# Engineering a nanobody against a phage Dps protein

The target is a Dps DNA-binding ferritin-like protein from an uncultured Caudovirales phage, of a family that protects against oxidative damage. The binding site combines its extended N-terminal segment with nearby helices and loops.

Target sequence: MVTFTASIEQKADPVMDYVICLLNSVTTAHILHLSSRSYSQHKALEAFYTEIGDHVDDFVEAFQGKYGLLTKYPATADLFAEQDPIAYLEYLKTEVTTLRRADGFPQDSELQNITDEIMQLIDSTLYKLKFLA

Starting nanobody: QVQLVESGGGLVQAGDSLRLSCAASGRLAEISAMGWFRQAPGKERERVASIRLRSGSTDYADSVKGRFTISRDNAKRTLYLQMNTLKPEDTAVYYCAALDYNDKDYWGQGTQVTVSS

This is the structural model for those sequences.
């Protein structure tokens, strides 16, 4: 085998990776909330993990209505530990921006619109984390 | 666009352990999987181990199962290959590689591992 592409039996699924990334953010943001020494960050992170799950449900349910059920959820997933909350939310922003444009990610306007809502939540949370004391 | 730089290769004796590192930089969010490949003299390059970055799912060539372990740091910036119980047949140039969601490969320059009997 000469290339990485040729060595992989199945192509990576950007939709599954997107969904798993966002589901992991619920727990990661909760841990960062519990670990915070800043009341304003504590509250901003609480609002984030409380709200993000509904957006993920909206996306997955709409996706599954159009394309069928997502299956093959991984048995484990890495958590983003020992990181500052701003760095974590910037990481999520980069993940969402990249995955929504990946080959194999749906470009339906209603699905992209739900992703816009997720981006809005990330950006508003970043504002609170960076600028409010 | 991703840059990969391997380190940690060298000359060791059979039975020894060695740890390879791969420093990754650039647009890492576009990467779906990373892995280690090797090329022995006169042979084609082969996959040694791979990991899917978001799931953590790993896969190993049969010849290294139980001896080699692929891993990465929490920040996903460094990929490792822990090589235990090294054998002369493990002698090769080891390459770090990354695969993006558009099936484009990225390769490091490679690091030489030589296992003497």
């Amino acid at each position: 085998m000469v290339t990485f592409t040729a060595s992989i039996e199945q192509k990576a699924d950007p939709v599954m990776d997107y969904v798993i990334c966002l589901l992991n953010s619920v727990t990661t943001a909760h841990i960062l909330h519990l670990s915070s020494r800043s009341y304003s960050q504590h509250k901003a992170l609480e609002a984030f993990y409380t709200e993000i799950g509904d957006h993920v449900d909206d996306f997955v349910e709409a996706f599954q209505g159009k394309y069928g059920l997502l299956t093959k959820y991984p048995a484990t997933a890495d958590l983003f530990a020992e990181q500052d909350p701003i760095a974590y939310l910037e990481y999520l922003k980069t993940e969402v921006t990249t995955l929504r444009r990946a080959d194999g990610f749906p470009q339906d306007s209603e699905l992209q619109n739900i992703t816009d809502e997720i981006m809005q939540l990330i950006d508003s949370t970043l504002y609170k984390l960076k600028f409010l004391a | 666009q991703v840059q990969l730089v391997e380190s940690g290769g060298g000359l060791v004796q059979a039975g020894d352990s060695l740890r390879l590192s791969c420093a990754a930089s650039g647009r890492l969010a576009e990467i779906s999987a990373m892995g280690w490949f090797r090329q022995a003299p006169g042979k084609e390059r082969e996959r040694v181990a791979s990991i899917r970055l978001r799931s953590g799912s790993t896969d190993y060539a049969d010849s290294v199962k139980g001896r080699f372990t692929i891993s990465r740091d929490n920040a996903k910036r460094t990929l490792y290959l822990q090589m235990n119980t090294l054998k002369p047949e493990d002698t090769a140039v080891y390459y770090c590689a990354a695969l993006d969601y558009n099936d484009k490969d990225y390769w490091g320059q490679g690091t030489q591992v030589t296992v003497s009997s």

Residues are numbered sequentially along each chain, not by an antibody scheme. All structures and binding effects here are predicted by computation, and none has been measured.

At the start, the binder's CDR3 loop lies along target T3, F4 and T5 and reaches to D17, while CDR2 meets target Q10, P74 and E95. Each step modifies the template, meaning the best design so far.

## Step 1: S32R and L99F

In summary, S32R with L99F is a large predicted setback. In the template, binder S32 only grazes target A12, while binder L99 rests against target F4 and T5. Both changes add bulk, but the variant cannot be placed reliably on the target, so its contacts are unknown. Neither is kept.

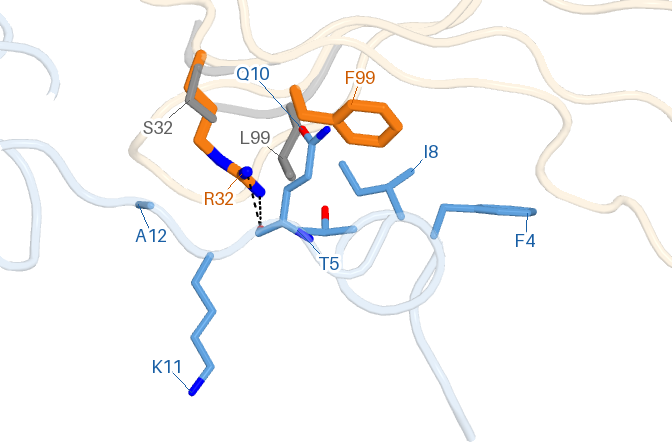
S32R and L99F near target F4, T5 and A12, with old side chains gray, new ones orange and target residues blue. In every panel, a dashed line is a polar contact in that particular model; the text goes by what most predictions agree on, which may be fewer bonds.

## Step 2: L99F

Following L99F alone, the binder is predicted to bind more weakly. Again no dependable pose emerges. A rigid ring may fit beside target F4 and T5 less well than leucine. The loss is smaller than in step 1, suggesting that S32R adds a cost there. Leucine stays.

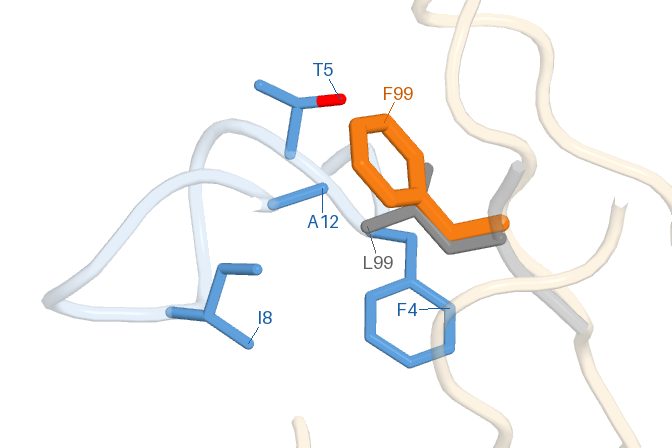
L99F beside target F4, T5, I8 and A12.

## Step 3: S55D and Y101H

The S55D and Y101H variant gives a large loss in predicted affinity. Binder S55 contacts target P74, and binder Y101 lies among target A12, P14, L99 and A102 while hydrogen-bonding to D17. Histidine may be too short to do both jobs, and aspartate brings charge beside a nonpolar proline. The pose is uncertain, neither change is isolated, and both are dropped.

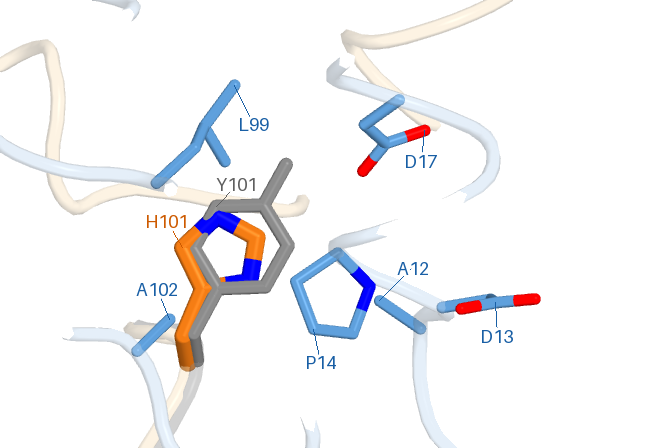
Y101H laid onto the earlier pose, near target P14, D17, L99 and A102.

## Step 4: R52V and Y101F

Predicted binding by the R52V and Y101F variant trails far behind the template's. Valine cannot reproduce a side-chain hydrogen bond from binder R52 to the target Q10 backbone, and phenylalanine lacks the hydroxyl that binder Y101 offers target D17. Either loss could matter, and there is no reliable pose to consult. The template stands.

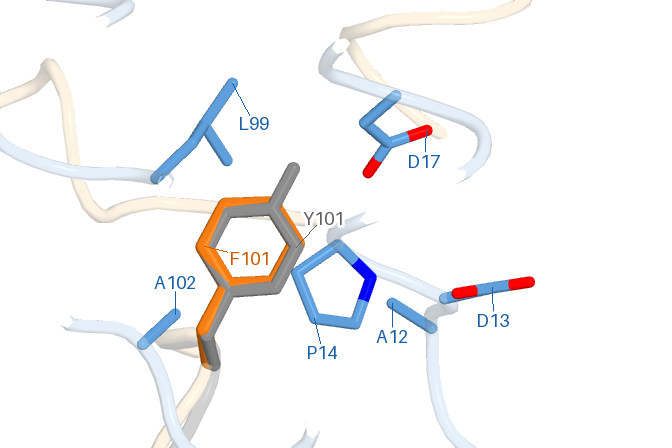
Y101F laid onto the earlier pose, near target P14, D17, L99 and A102.

## Step 5: L99M

L99M amounts to a neutral change in predicted binding. Methionine preserves leucine's contacts with target F4 and T5 and reaches I8, while binder W107 gains contact with target F4. Read with step 2, this suggests that the position accepts a flexible nonpolar chain more readily than a ring. The added contacts bring no clear benefit, so leucine remains.

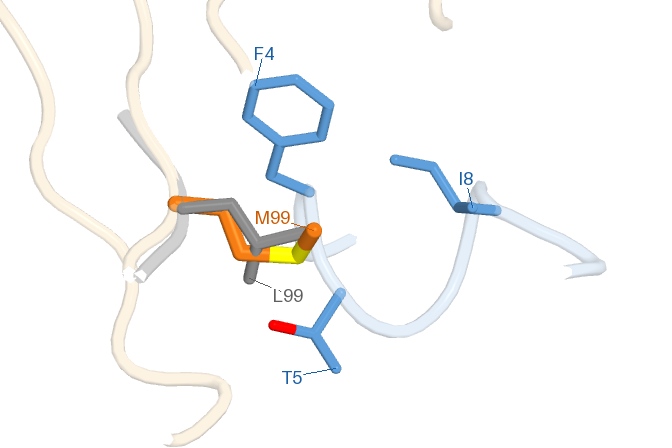
L99M beside target F4, T5 and I8.

## Step 6: D103H and D105Q

Following D103H and D105Q, the binder is expected to bind much more weakly. Binder D103 forms a salt bridge with target K11 and a backbone hydrogen bond to T5. Binder D105 hydrogen-bonds to target T5 and to the backbone of F4 and T5. Removing both carboxylates plausibly disrupts this network, though the variant's placement is unresolved. Both changes are discarded.

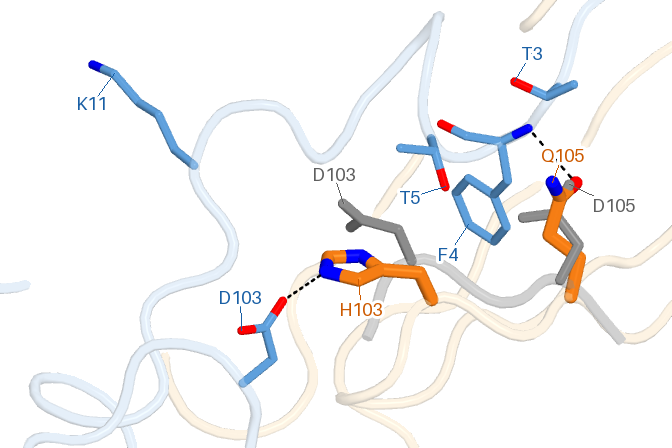
D103H and D105Q with target T3, F4, T5 and K11.

## Step 7: G35L and D105E

The G35L and D105E variant shows a large loss in predicted affinity. Binder G35 lies just within reach of target F4, where leucine may find no room. Glutamate keeps the charge of binder D105 but may overshoot its hydrogen-bond partners. No trustworthy pose distinguishes these explanations, and the template is unchanged.

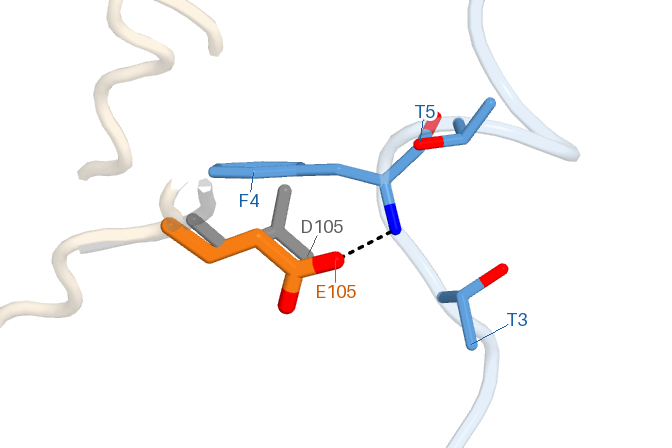
D105E beside target T3, F4 and T5.

## Step 8: E30P and R52L

Predicted binding by the E30P and R52L variant surpasses the template's. Binder L52 trades arginine's hydrogen bond to the target Q10 backbone for packing along Q10, K11 and A12. Binder P30 makes less contact with target T98 than glutamate does.

There are apparent costs: binder R72 loses its salt bridge to target D78, binder Y101 loses packing against target A12 and D17, and binder D59 nears the like-charged target E9. Leucine's fit may outweigh these, or proline may help by stiffening CDR1. Both changes enter the template.

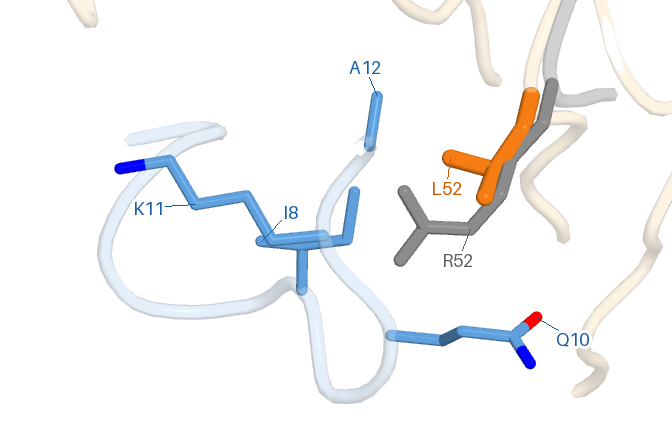
R52L beside target I8, Q10, K11 and A12.

## Step 9: G35W

G35W proves a large predicted setback. Glycine makes only marginal contact with target F4, and the tryptophan variant has no well-defined pose. Together with step 7, this suggests that a large side chain here takes space that target F4 or the binder's own fold needs. Glycine is retained.

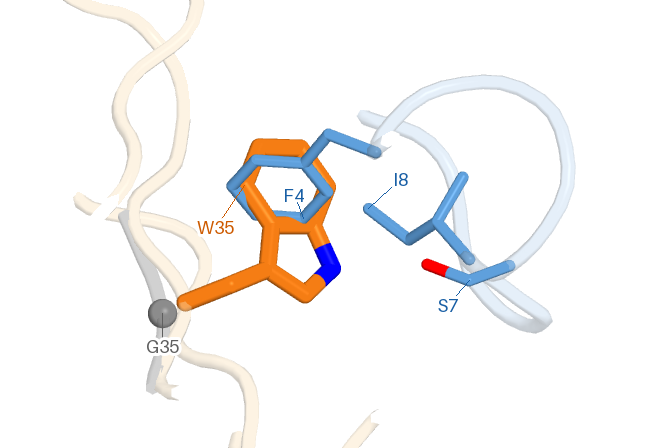
G35W laid onto the earlier pose, near target F4, S7 and I8.

## Step 10: M34N and Y101M

Following M34N and Y101M, modelled binding is much weaker. Methionine cannot replace the hydrogen bond from binder Y101 to target D17, and offers no ring to target P14, L99 and A102. Binder M34 hardly meets target F4, but this position usually faces a nanobody's core, which asparagine could destabilize. The new contacts cannot be established, and neither change is kept.

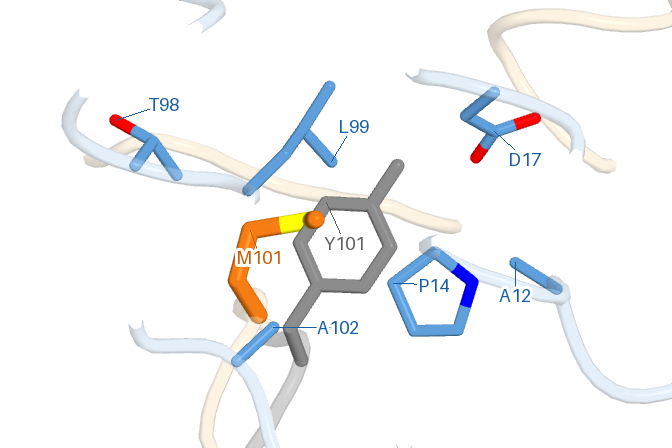
Y101M laid onto the earlier pose, near target P14, D17, L99 and A102.

## Step 11: A29N and A98W

The A29N and A98W variant loses predicted affinity. Binder A29 brushes target T94 and T98, whereas asparagine finds no lasting partner. Binder W98, like the alanine it replaces, only skims target F4.

Elsewhere, binder P30, R54 and Y101 gain contact with target T98, L99 and A12, respectively. However, binder L52 loses target K11 and A12, and binder L99 loses target T5. The harm may therefore be indirect, through shifted loops. The template stands.

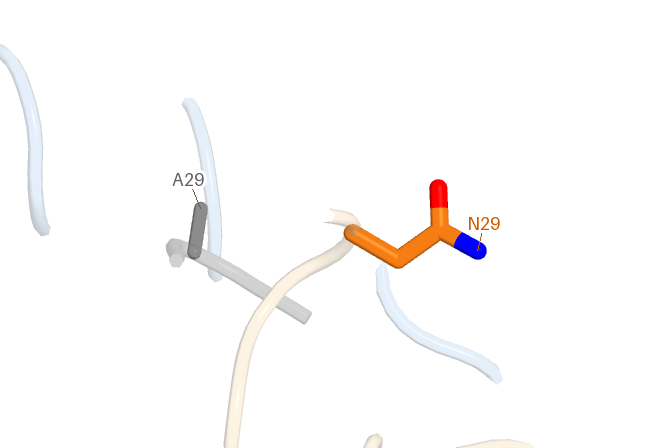
A29N, with the old binder laid onto the new pose and no target residue close enough to draw.

## Step 12: S55L and S57I

Computed binding by the S55L and S57I variant exceeds the template's. Both binder serines make only glancing contacts, S55 with target P74 and T76, and S57 with target Q10. Now L55 settles against target I20 and P74, and I57 against Q10. The larger aliphatic chains probably bury surface that serine leaves exposed, although their shares cannot be separated. Binder L99 loses contact with target I8, and binder D105 with target T3. Both changes are carried forward.

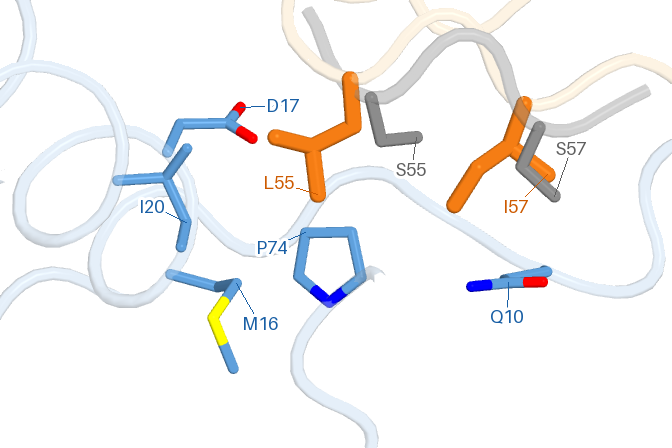
S55L and S57I with target Q10, I20 and P74.

## Step 13: S50D

S50D is a predicted improvement. Aspartate keeps serine's contact with target F4 and adds I8. Binder L99 regains target I8, and binder D105 regains target T3 and a hydrogen bond to the T5 backbone, while binder A33 loses target F4. The contacts do not explain why a charge suits these nonpolar neighbors; the benefit may come from better seating of the target's N-terminal segment. D50 joins the template.

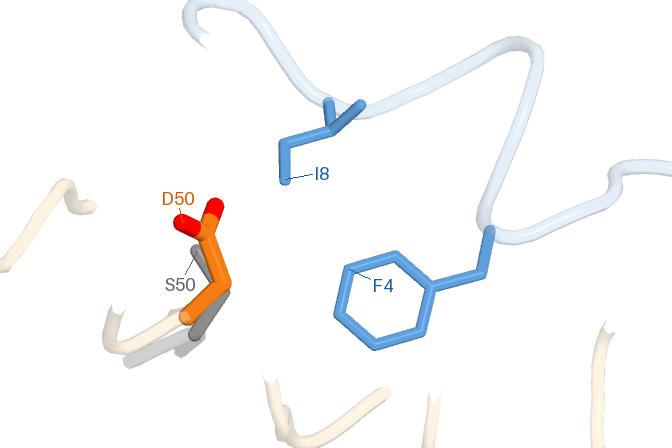
S50D beside target F4 and I8.

## Step 14: A29F and N102D

Following A29F and N102D, the binder is predicted to bind more weakly. Binder N102 lies against target D103 and hydrogen-bonds to its backbone. Aspartate holds no steady contact, plausibly because it lacks the amide donor and faces another negative charge.

Binder F29 swaps faint contact with target T94 and T98 for faint contact with Y91. Nearby, binder L28 gains target F80 and Y91, and binder P30 gains target T94. Against this, binder D50 loses target I8 and binder Y101 loses target A102. Neither change is adopted.

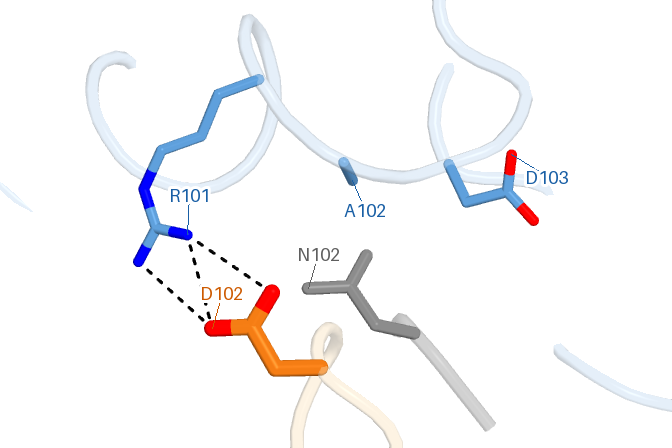
N102D beside target R101, A102 and D103.

## Step 15: L55Y

The L55Y variant gives a large loss in predicted affinity. Tyrosine keeps leucine's contact with target I20 and also reaches P74, and binder Y101 gains packing against target D17. Yet binder L52 loses target K11 and A12. The ring may displace CDR2, though the contacts alone do not explain so large a loss. Leucine stays.

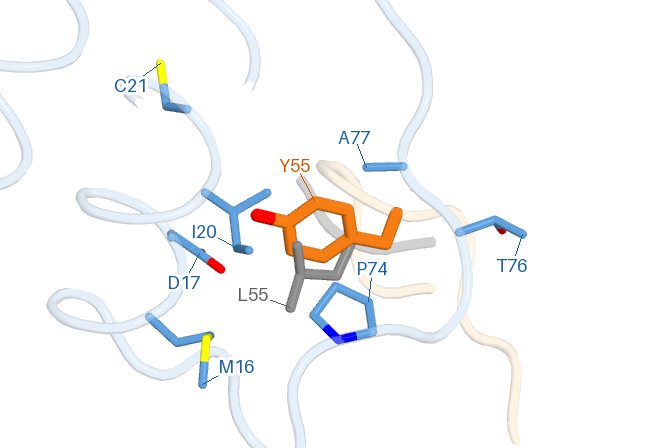
L55Y near target D17, I20 and P74.

## The resulting design

The best design is that of step 13, carrying E30P, S50D, R52L, S55L and S57I. Its predicted binding is far better than the starting nanobody's, and its interface is modelled with confidence.

Final sequence: QVQLVESGGGLVQAGDSLRLSCAASGRLAPISAMGWFRQAPGKERERVADILLRLGITDYADSVKGRFTISRDNAKRTLYLQMNTLKPEDTAVYYCAALDYNDKDYWGQGTQVTVSS

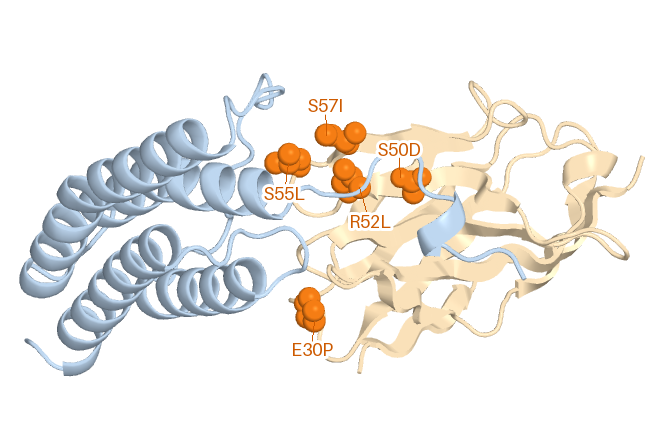
The final complex, with the target pale blue, the binder pale orange and side chains that differ from the start as orange spheres.

## What this target wants

The predictions favor a binder that holds the target's N-terminal segment by both packing and hydrogen bonds. Binder F37, D50, A97, L99 and W107 surround target F4, while binder D103 and D105 supply polar links to target F4, T5 and K11. Single changes favor aspartate over serine at binder position 50, leucine or methionine over phenylalanine at 99, and glycine over tryptophan at 35.

In CDR2, the predictions favor medium-sized aliphatic side chains at 52, 55 and 57, alongside the salt bridge from binder R54 to target E95. In CDR3, they favor tyrosine at 101 for target D17 and asparagine at 102 for the target D103 backbone. These preferences, like those for binder P30, D103 and D105, rest mostly on paired changes and are less certain individually.

The predictions argue against added bulk at binder position 35, aromatic rings at 55 and 99, and changes that disturb the hydrogen bonds of CDR3.